# Fitting a nanobody to an Actinomycetota ATPase

An arginine flanked by two glutamates stands out on this face of the target, an ATPase from Actinomycetota. Nearby, a loop rich in proline and glycine runs into a strand.

Target sequence, possibly a single domain: MRVTSLFLADHAQAVNGKLYVTGGAWDTINARAFPVTHPHLSVCLALEVGWEDHNREVRVEVKLLDADGRSLLPGPVGGVTTARRGPDAEPGDTTPLLLVFNLLGLRFDRPGDNTVSVEIDGVPSGHVRLKVRQRGAHPQPPAP

Starting nanobody: EVQLVESGGGLVQAGGSLRLSCVASGIELSYFQNAWYRQPPGNERDWVATIWASRAYYADSVKGRFTVSRDNAKNTLYLQMNSLEPEDTATYYCWDNQRNIWGQGTLVTVSS

Predicted structure:
Amino acid sequence: MRVTSLFLADHAQAVNGKLYVTGGAWDTINARAFPVTHPHLSVCLALEVGWEDHNREVRVEVKLLDADGRSLLPGPVGGVTTARRGPDAEPGDTTPLLLVFNLLGLRFDRPGDNTVSVEIDGVPSGHVRLKVRQRGAHPQPPAP
Amino acid sequence: EVQLVESGGGLVQAGGSLRLSCVASGIELSYFQNAWYRQPPGNERDWVATIWASRAYYADSVKGRFTVSRDNAKNTLYLQMNSLEPEDTATYYCWDNQRNIWGQGTLVTVSS
Repeated sequence: MRVTSLFLADHAQAVNGKLYVTGGAWDTINARAFPVTHPHLSVCLALEVGWEDHNREVRVEVKLLDADGRSLLPGPVGGVTTARRGPDAEPGDTTPLLLVFNLLGLRFDRPGDNTVSVEIDGVPSGHVRLKVRQRGAHPQPPAP
Repeated sequence: EVQLVESGGGLVQAGGSLRLSCVASGIELSYFQNAWYRQPPGNERDWVATIWASRAYYADSVKGRFTVSRDNAKNTLYLQMNSLEPEDTATYYCWDNQRNIWGQGTLVTVSS
């Protein structure tokens, strides 16, 4: 079982084997002043369920770490689910397992580069950058 | 229709206990993450406790006093609150992370 997609979105839902995404695949939050609270983002995850993964329990944990490796989450984010083959799956087929983890009320005290990290059964399995930048009245962020 | 409905709030003396319930309909509370948050009067919503699978996690301010649990057969999330303090006064909300769905809240007032 492997991660096939990991990205951030403004909002997302996993419904009936599909991922419905609003404002996806960005990696930067722009703020005029700090501290700033970002009210909500979705971490979107797709796993590949192989034929032999049927009925496997999968534990997923999401972390948001600053540049010093400290958690920016007030508490752990995660879930446990059971991997299921698709109803029409045949030996050798794969099926996506789609998960959404919502991060709420994210407080950033300063600009910086942060990491959203995903662990599957305790094993680091993917990450994406979450950049936080200070922007005055400029229409676009300055180059790093 | 998907709904989370909290109950069990009320007025309680400091040192007392309350048990909050959150009944889900239209979704199954499963092994996915569920949480309790609280919003003190005039303040932002704060994390209180999280449960996923059989593992529970707590904010430092409530650790040892509050217990979160889930009964999947009854589709219900619970928060047992013991040794209540006036600082625990807030509206308490349950939350389903996967669907990003909140209940309406239940008010807890702890008098000194």

All structures and outcomes here were computed by prediction, and none was measured. Numbering is sequential along each chain and follows no antibody scheme.

Initially, the binder's CDR1 lay along target residues Pro76 to Thr81, CDR2 reached target Arg59 and Glu61, and CDR3 met target His40, Phe101, Asn102 and Leu104. This design was the first lead.

## E28D+F32W

One would expect this variant to bind about as tightly as the starting design. In CDR1, Trp32 kept phenylalanine's contacts and added target Gly79 and Phe101, but CDR2 lost its packing against target Val80. Position 28 made no lasting contact either way.

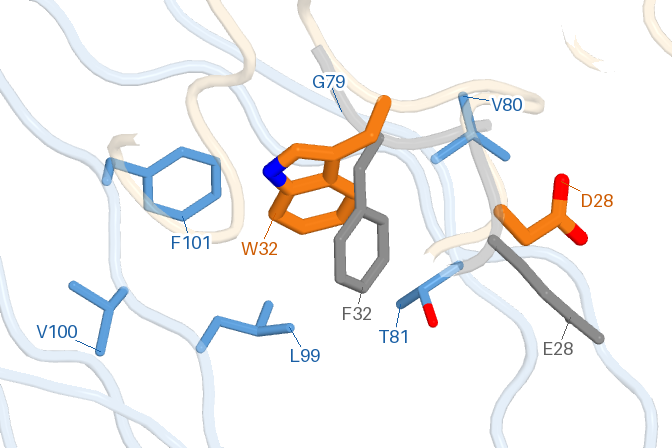
E28D+F32W near target Gly79, Val80 and Phe101, with old side chains gray, new ones orange and target residues blue. These views use one predicted model apiece and draw its polar contacts as dashes; the discussion ignores those that don't recur across predictions.

## Y31L+F32W+S54E

Judged against the starting design, these substitutions left predicted binding about unchanged. Trp32 again reached target Phe101, while Leu31 lost tyrosine's backbone hydrogen bond to target Val80, perhaps cancelling a gain. Position 54 stayed out of the interface.

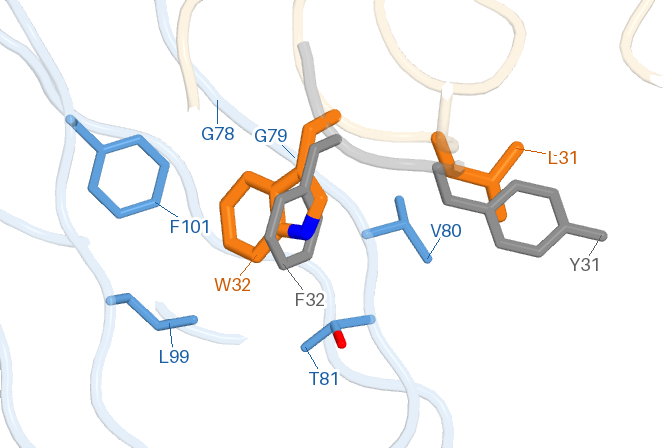
Y31L+F32W near target Val80 and Phe101.

## F32W+N97T+Q98D

This variant was a far worse predicted binder than the current lead and could not be placed reliably. In CDR3, Asn97 had hydrogen-bonded with target Asn102, while Gln98 only brushed that strand. Since Trp32 had been tolerated, the CDR3 substitutions seemed the likelier cause.

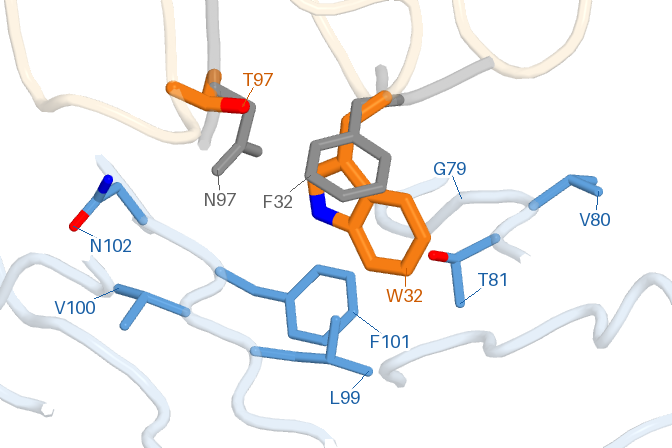
F32W+N97T with target Val80, Phe101 and Asn102.

## N97D+Q98P

The modelled variant looked like a far worse binder than the current lead, and its position was uncertain. Aspartate lacks asparagine's side-chain hydrogen-bond donor, and proline constrains the backbone. Either could have disturbed CDR3's fit against target Asn102.

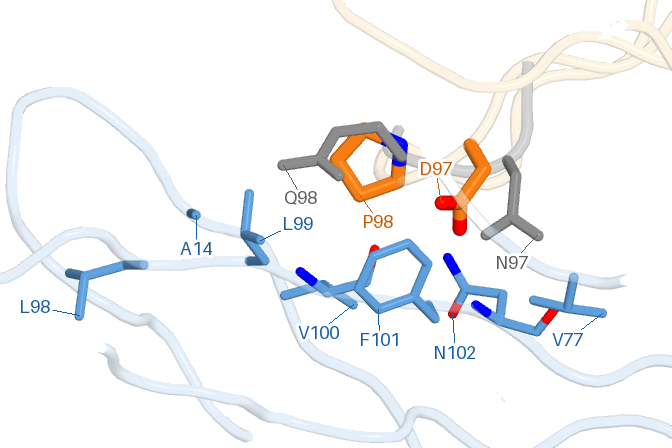
N97D+Q98P laid onto the earlier pose, near target Val100 and Asn102.

## W52D+N100T

One would expect this variant to bind far more weakly than the current lead. In CDR2, Trp52 had spanned target Arg59, Glu61 and Gly78 to Val80. Asp52 offered only a salt bridge to that arginine, probably poor compensation for a broad ring. Position 100 also switched its hydrogen bond from target His40 to Asn102.

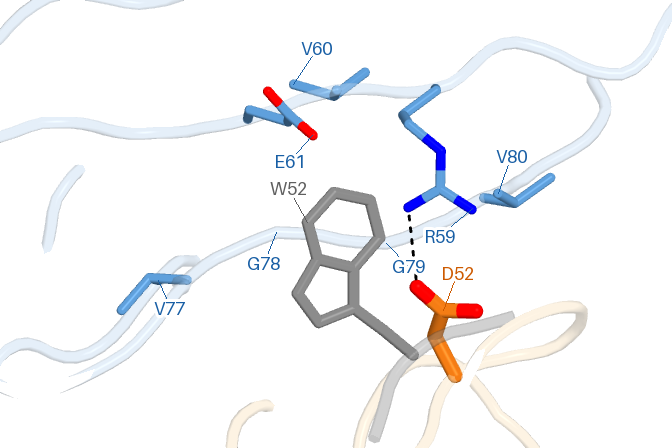
W52D near target Arg59, Glu61 and Gly79.

## Y31F+W95F

Against the current lead, this pair greatly diminished predicted binding. Phe31 lost the backbone bond to target Val80, and neighbouring Phe32 slipped off that valine. In CDR3, the smaller Phe95 kept target Leu104 but lost Asn102, so the damage could have come from either loop.

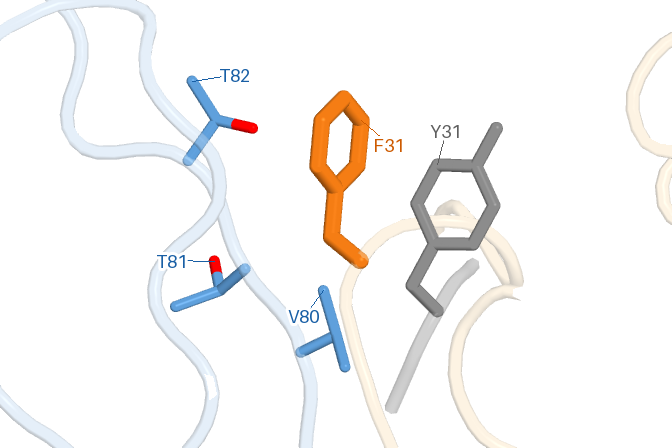
Y31F beside target Val80, Thr81 and Thr82.

## Y31R+F32W+R99A

This variant was a better predicted binder and became the current lead. Arg31 kept the backbone bond to target Val80 and added a salt bridge to Glu57, while Trp32 packed against target Gly79 and Leu99 to Phe101. Binder Trp52 and Arg55 gained polar contacts with target Glu61. The new charge pairing plausibly helped, though removing Arg99, which had no stable partner, may also have mattered.

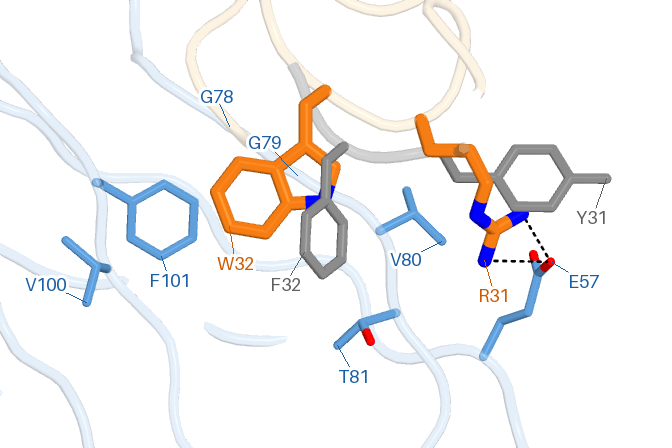
Y31R+F32W near target Glu57, Val80 and Phe101.

## Y57I+N100D

In the model, this variant looked like a far worse binder than the current lead. Asp100 still hydrogen-bonded to target His40, and Ile57 stayed on the target's proline-rich loop. However, the binder shifted, and CDR1 lost its backbone pairing with target Gly78 and Val80, a likely source of the loss.

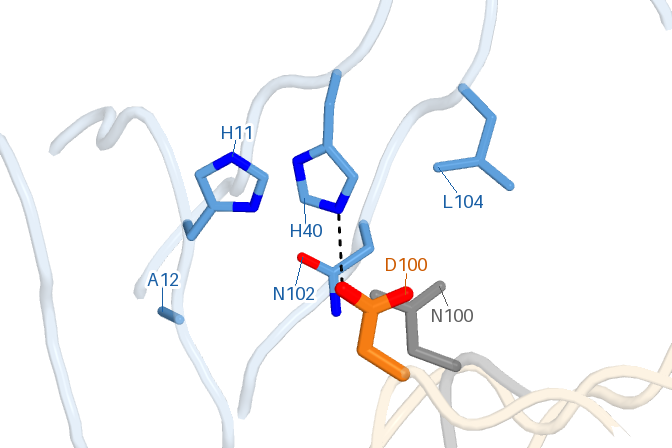
N100D near target His11, His40 and Asn102.

## N34T+A53L

One would expect this variant to bind more tightly than the current lead, which it replaced. Ala53 had only grazed target Arg59, whereas leucine packed against it, as a nonpolar group can along arginine's long stem. Position 34 made no persistent contact, although an indirect effect was possible. Binder Arg31 gained hydrogen bonds to target Val80 and Thr82, and binder Thr50 met target Pro76.

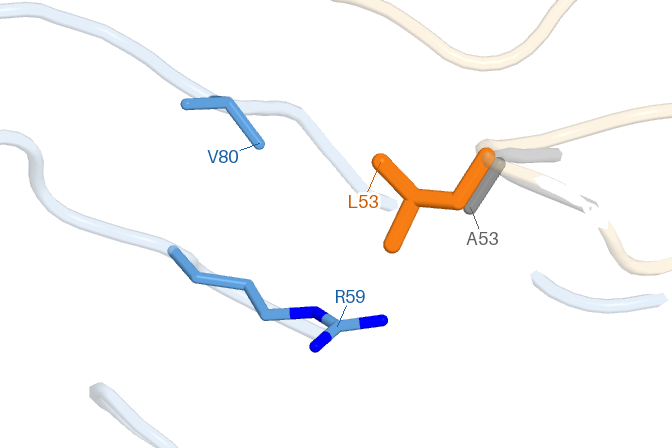
A53L beside target Arg59 and Val80.

## L53I+N97Y

Judged against the current lead, this pair sharply reduced predicted binding, leaving no trustworthy placement. A bulky tyrosine probably could not reproduce Asn97's close hydrogen bonding with target Asn102. Branched Ile53 may also have fitted target Arg59 less well.

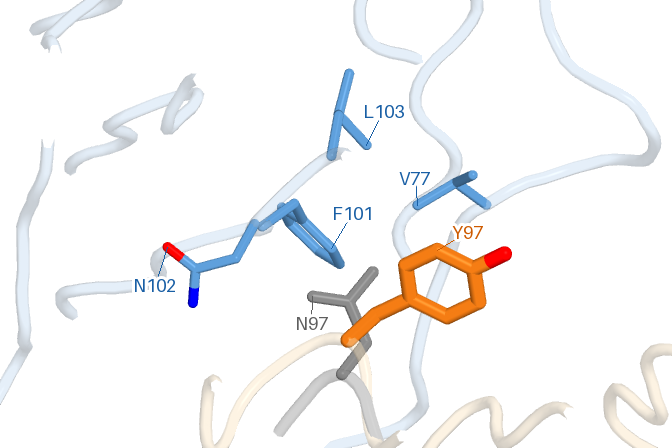
N97Y with target Phe101 and Asn102.

## R31Q+L53H+Y57H

This variant was computed to be a far worse binder than the current lead. Gln31 lost the salt bridge to target Glu57 and the hydrogen bonds to Val80 and Thr82, while binder Gln33 lost its backbone pairing with target Gly78. His53 moved from target Arg59 to Val80, and His57 retained only target Pro76.

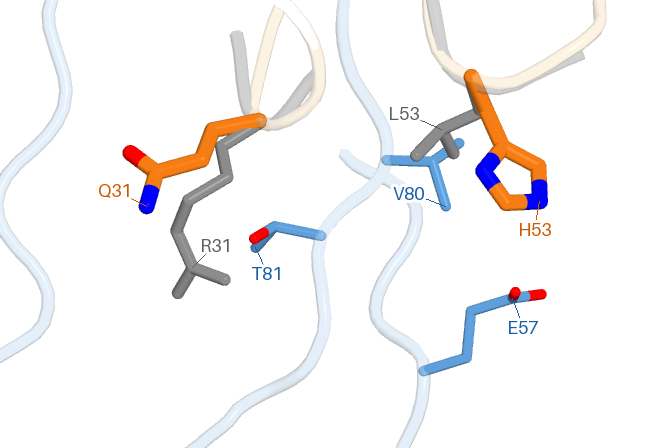
R31Q+L53H near target Glu57 and Val80, with the old binder laid onto the new pose.

## Y57W+N97D

The modelled variant looked like a worse binder than the current lead. Trp57 covered more of the target loop by reaching Pro74. Asp97 kept some bonds to target Asn102 but lost the one made by its own backbone, and placing a charge beside target Phe101 may have been costly.

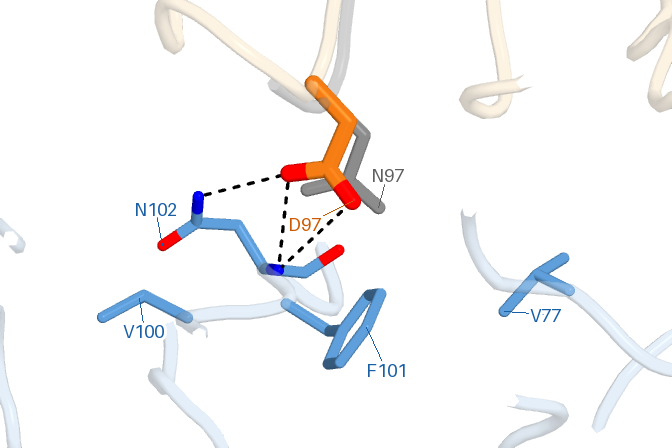
N97D beside target Phe101 and Asn102.

## R31I+W32M

One would expect far weaker binding from this variant than from the current lead. Ile31 exchanged arginine's polar network for packing against target Thr81. Flexible Met32 left the target's Gly79, Leu99 and Phe101 patch, suggesting that hydrophobicity alone was insufficient in CDR1.

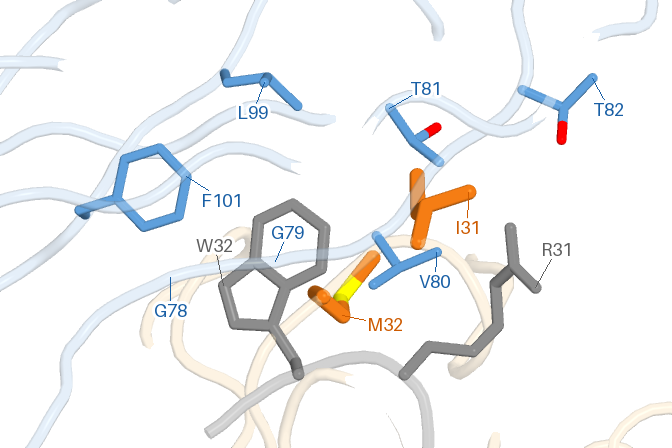
R31I+W32M near target Thr81, Leu99 and Phe101.

## R31W+W52F

Relative to the current lead, these substitutions greatly diminished predicted binding. Trp31 preserved the backbone pairing with target Val80 but could form no salt bridge to Glu57. Phe52 still covered target Pro76, Gly78 and Gly79 but no longer reached Arg59 or Glu61. Both positions thus let go of the target's charged strand.

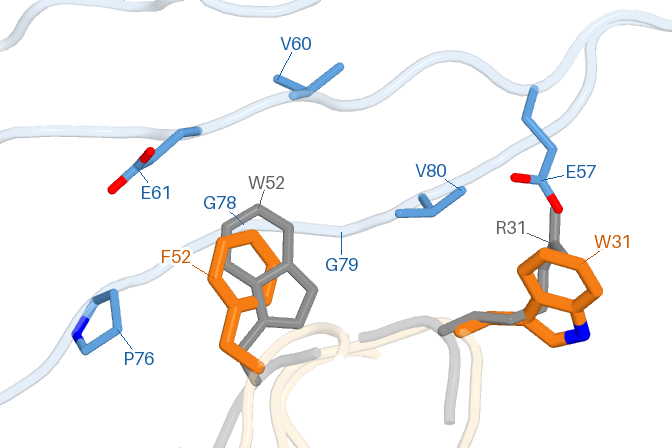
R31W+W52F near target Glu57, Glu61 and Gly79.

## Y57L+N100V

This variant was a far worse predicted binder than the current lead, with no dependable docked arrangement. Valine's side chain could not replace Asn100's hydrogen bond to target His40, a plausible cause. Leucine may also have disturbed the contact that Tyr57 made with target Gly75 and Pro76.

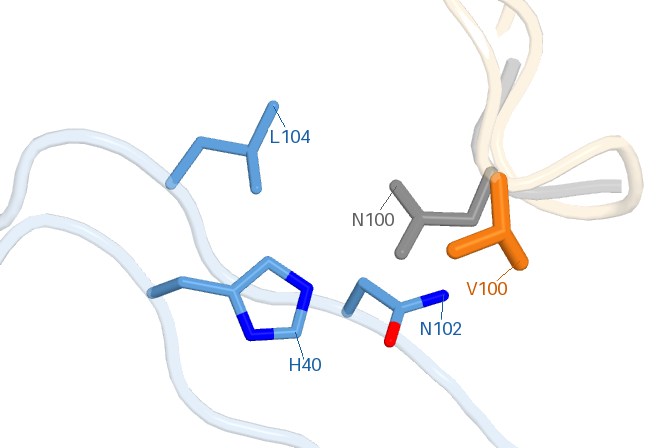
N100V laid onto the earlier pose, near target His40 and Asn102.

## Y57G+A99E

This variant looked like a better binder in the prediction and became the current lead. Gly57 gave up most of tyrosine's contact with the target loop, and Glu99, like alanine, found no regular partner. Binder Trp52 gained packing against target Val60 and a hydrogen bond to the Gly78 backbone, while binder Leu53 reached target Val80. Removing the ring may have let CDR2 settle, but neither substitution was tested alone.

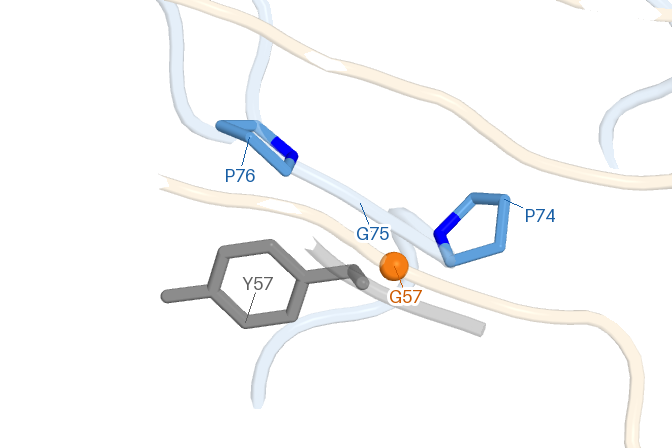
Y57G beside target Pro74, Gly75 and Pro76.

## R31Q+L53F

One would expect this variant to bind more weakly than the current lead. Phe53 kept leucine's partners, target Arg59 and Val80. Gln31 retained backbone pairing with that valine but lost its other contacts, including the salt bridge to target Glu57, again suggesting that arginine mattered.

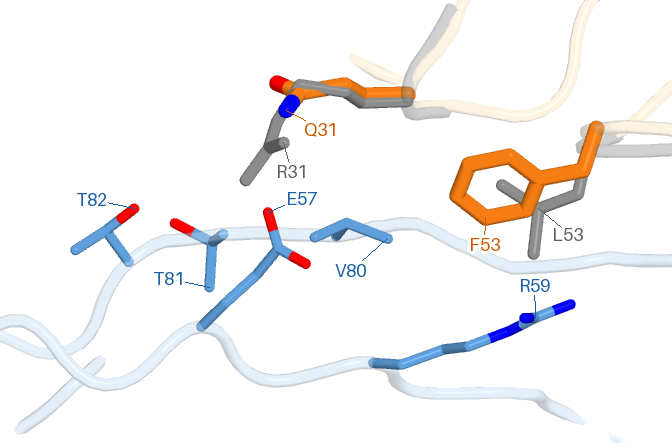
R31Q+L53F near target Glu57, Arg59 and Val80.

## What this target wants from a binder

The best design carried Y31R+F32W+N34T+A53L+Y57G+R99E. It was predicted to bind far better than the start, with a confidently modelled interface.

Final sequence: EVQLVESGGGLVQAGGSLRLSCVASGIELSRWQTAWYRQPPGNERDWVATIWLSRAGYADSVKGRFTVSRDNAKNTLYLQMNSLEPEDTATYYCWDNQENIWGQGTLVTVSS

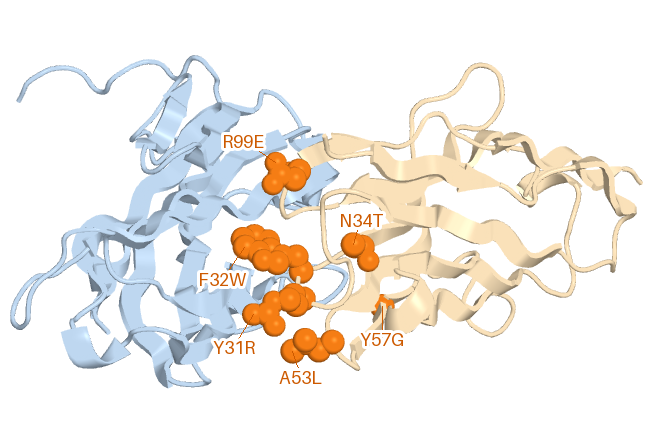
The final complex, with the target pale blue, the binder pale orange and side chains that differ from the start as orange spheres.

In CDR1, the predictions favored backbone pairing with target Gly78 and Val80, a long cation at position 31 for target Glu57, and a large aromatic at 32 over target Leu99 and Phe101. In CDR2, they favored Trp52 spanning the target's glycines and charged strand, with nonpolar Leu53 against target Arg59 and cationic Arg55 beside target Glu61. Position 57 needed no ring.

In CDR3, they favored Trp95 against target Leu104, and small neutral amides at 97 and 100 to hydrogen-bond with target Asn102 and with His11 and His40, respectively. Because substitutions came in groups, these assignments remain inferences. The predictions argued against shrinking the binder's interface tryptophans, removing the charge of Arg31, or replacing either CDR3 asparagine at the interface.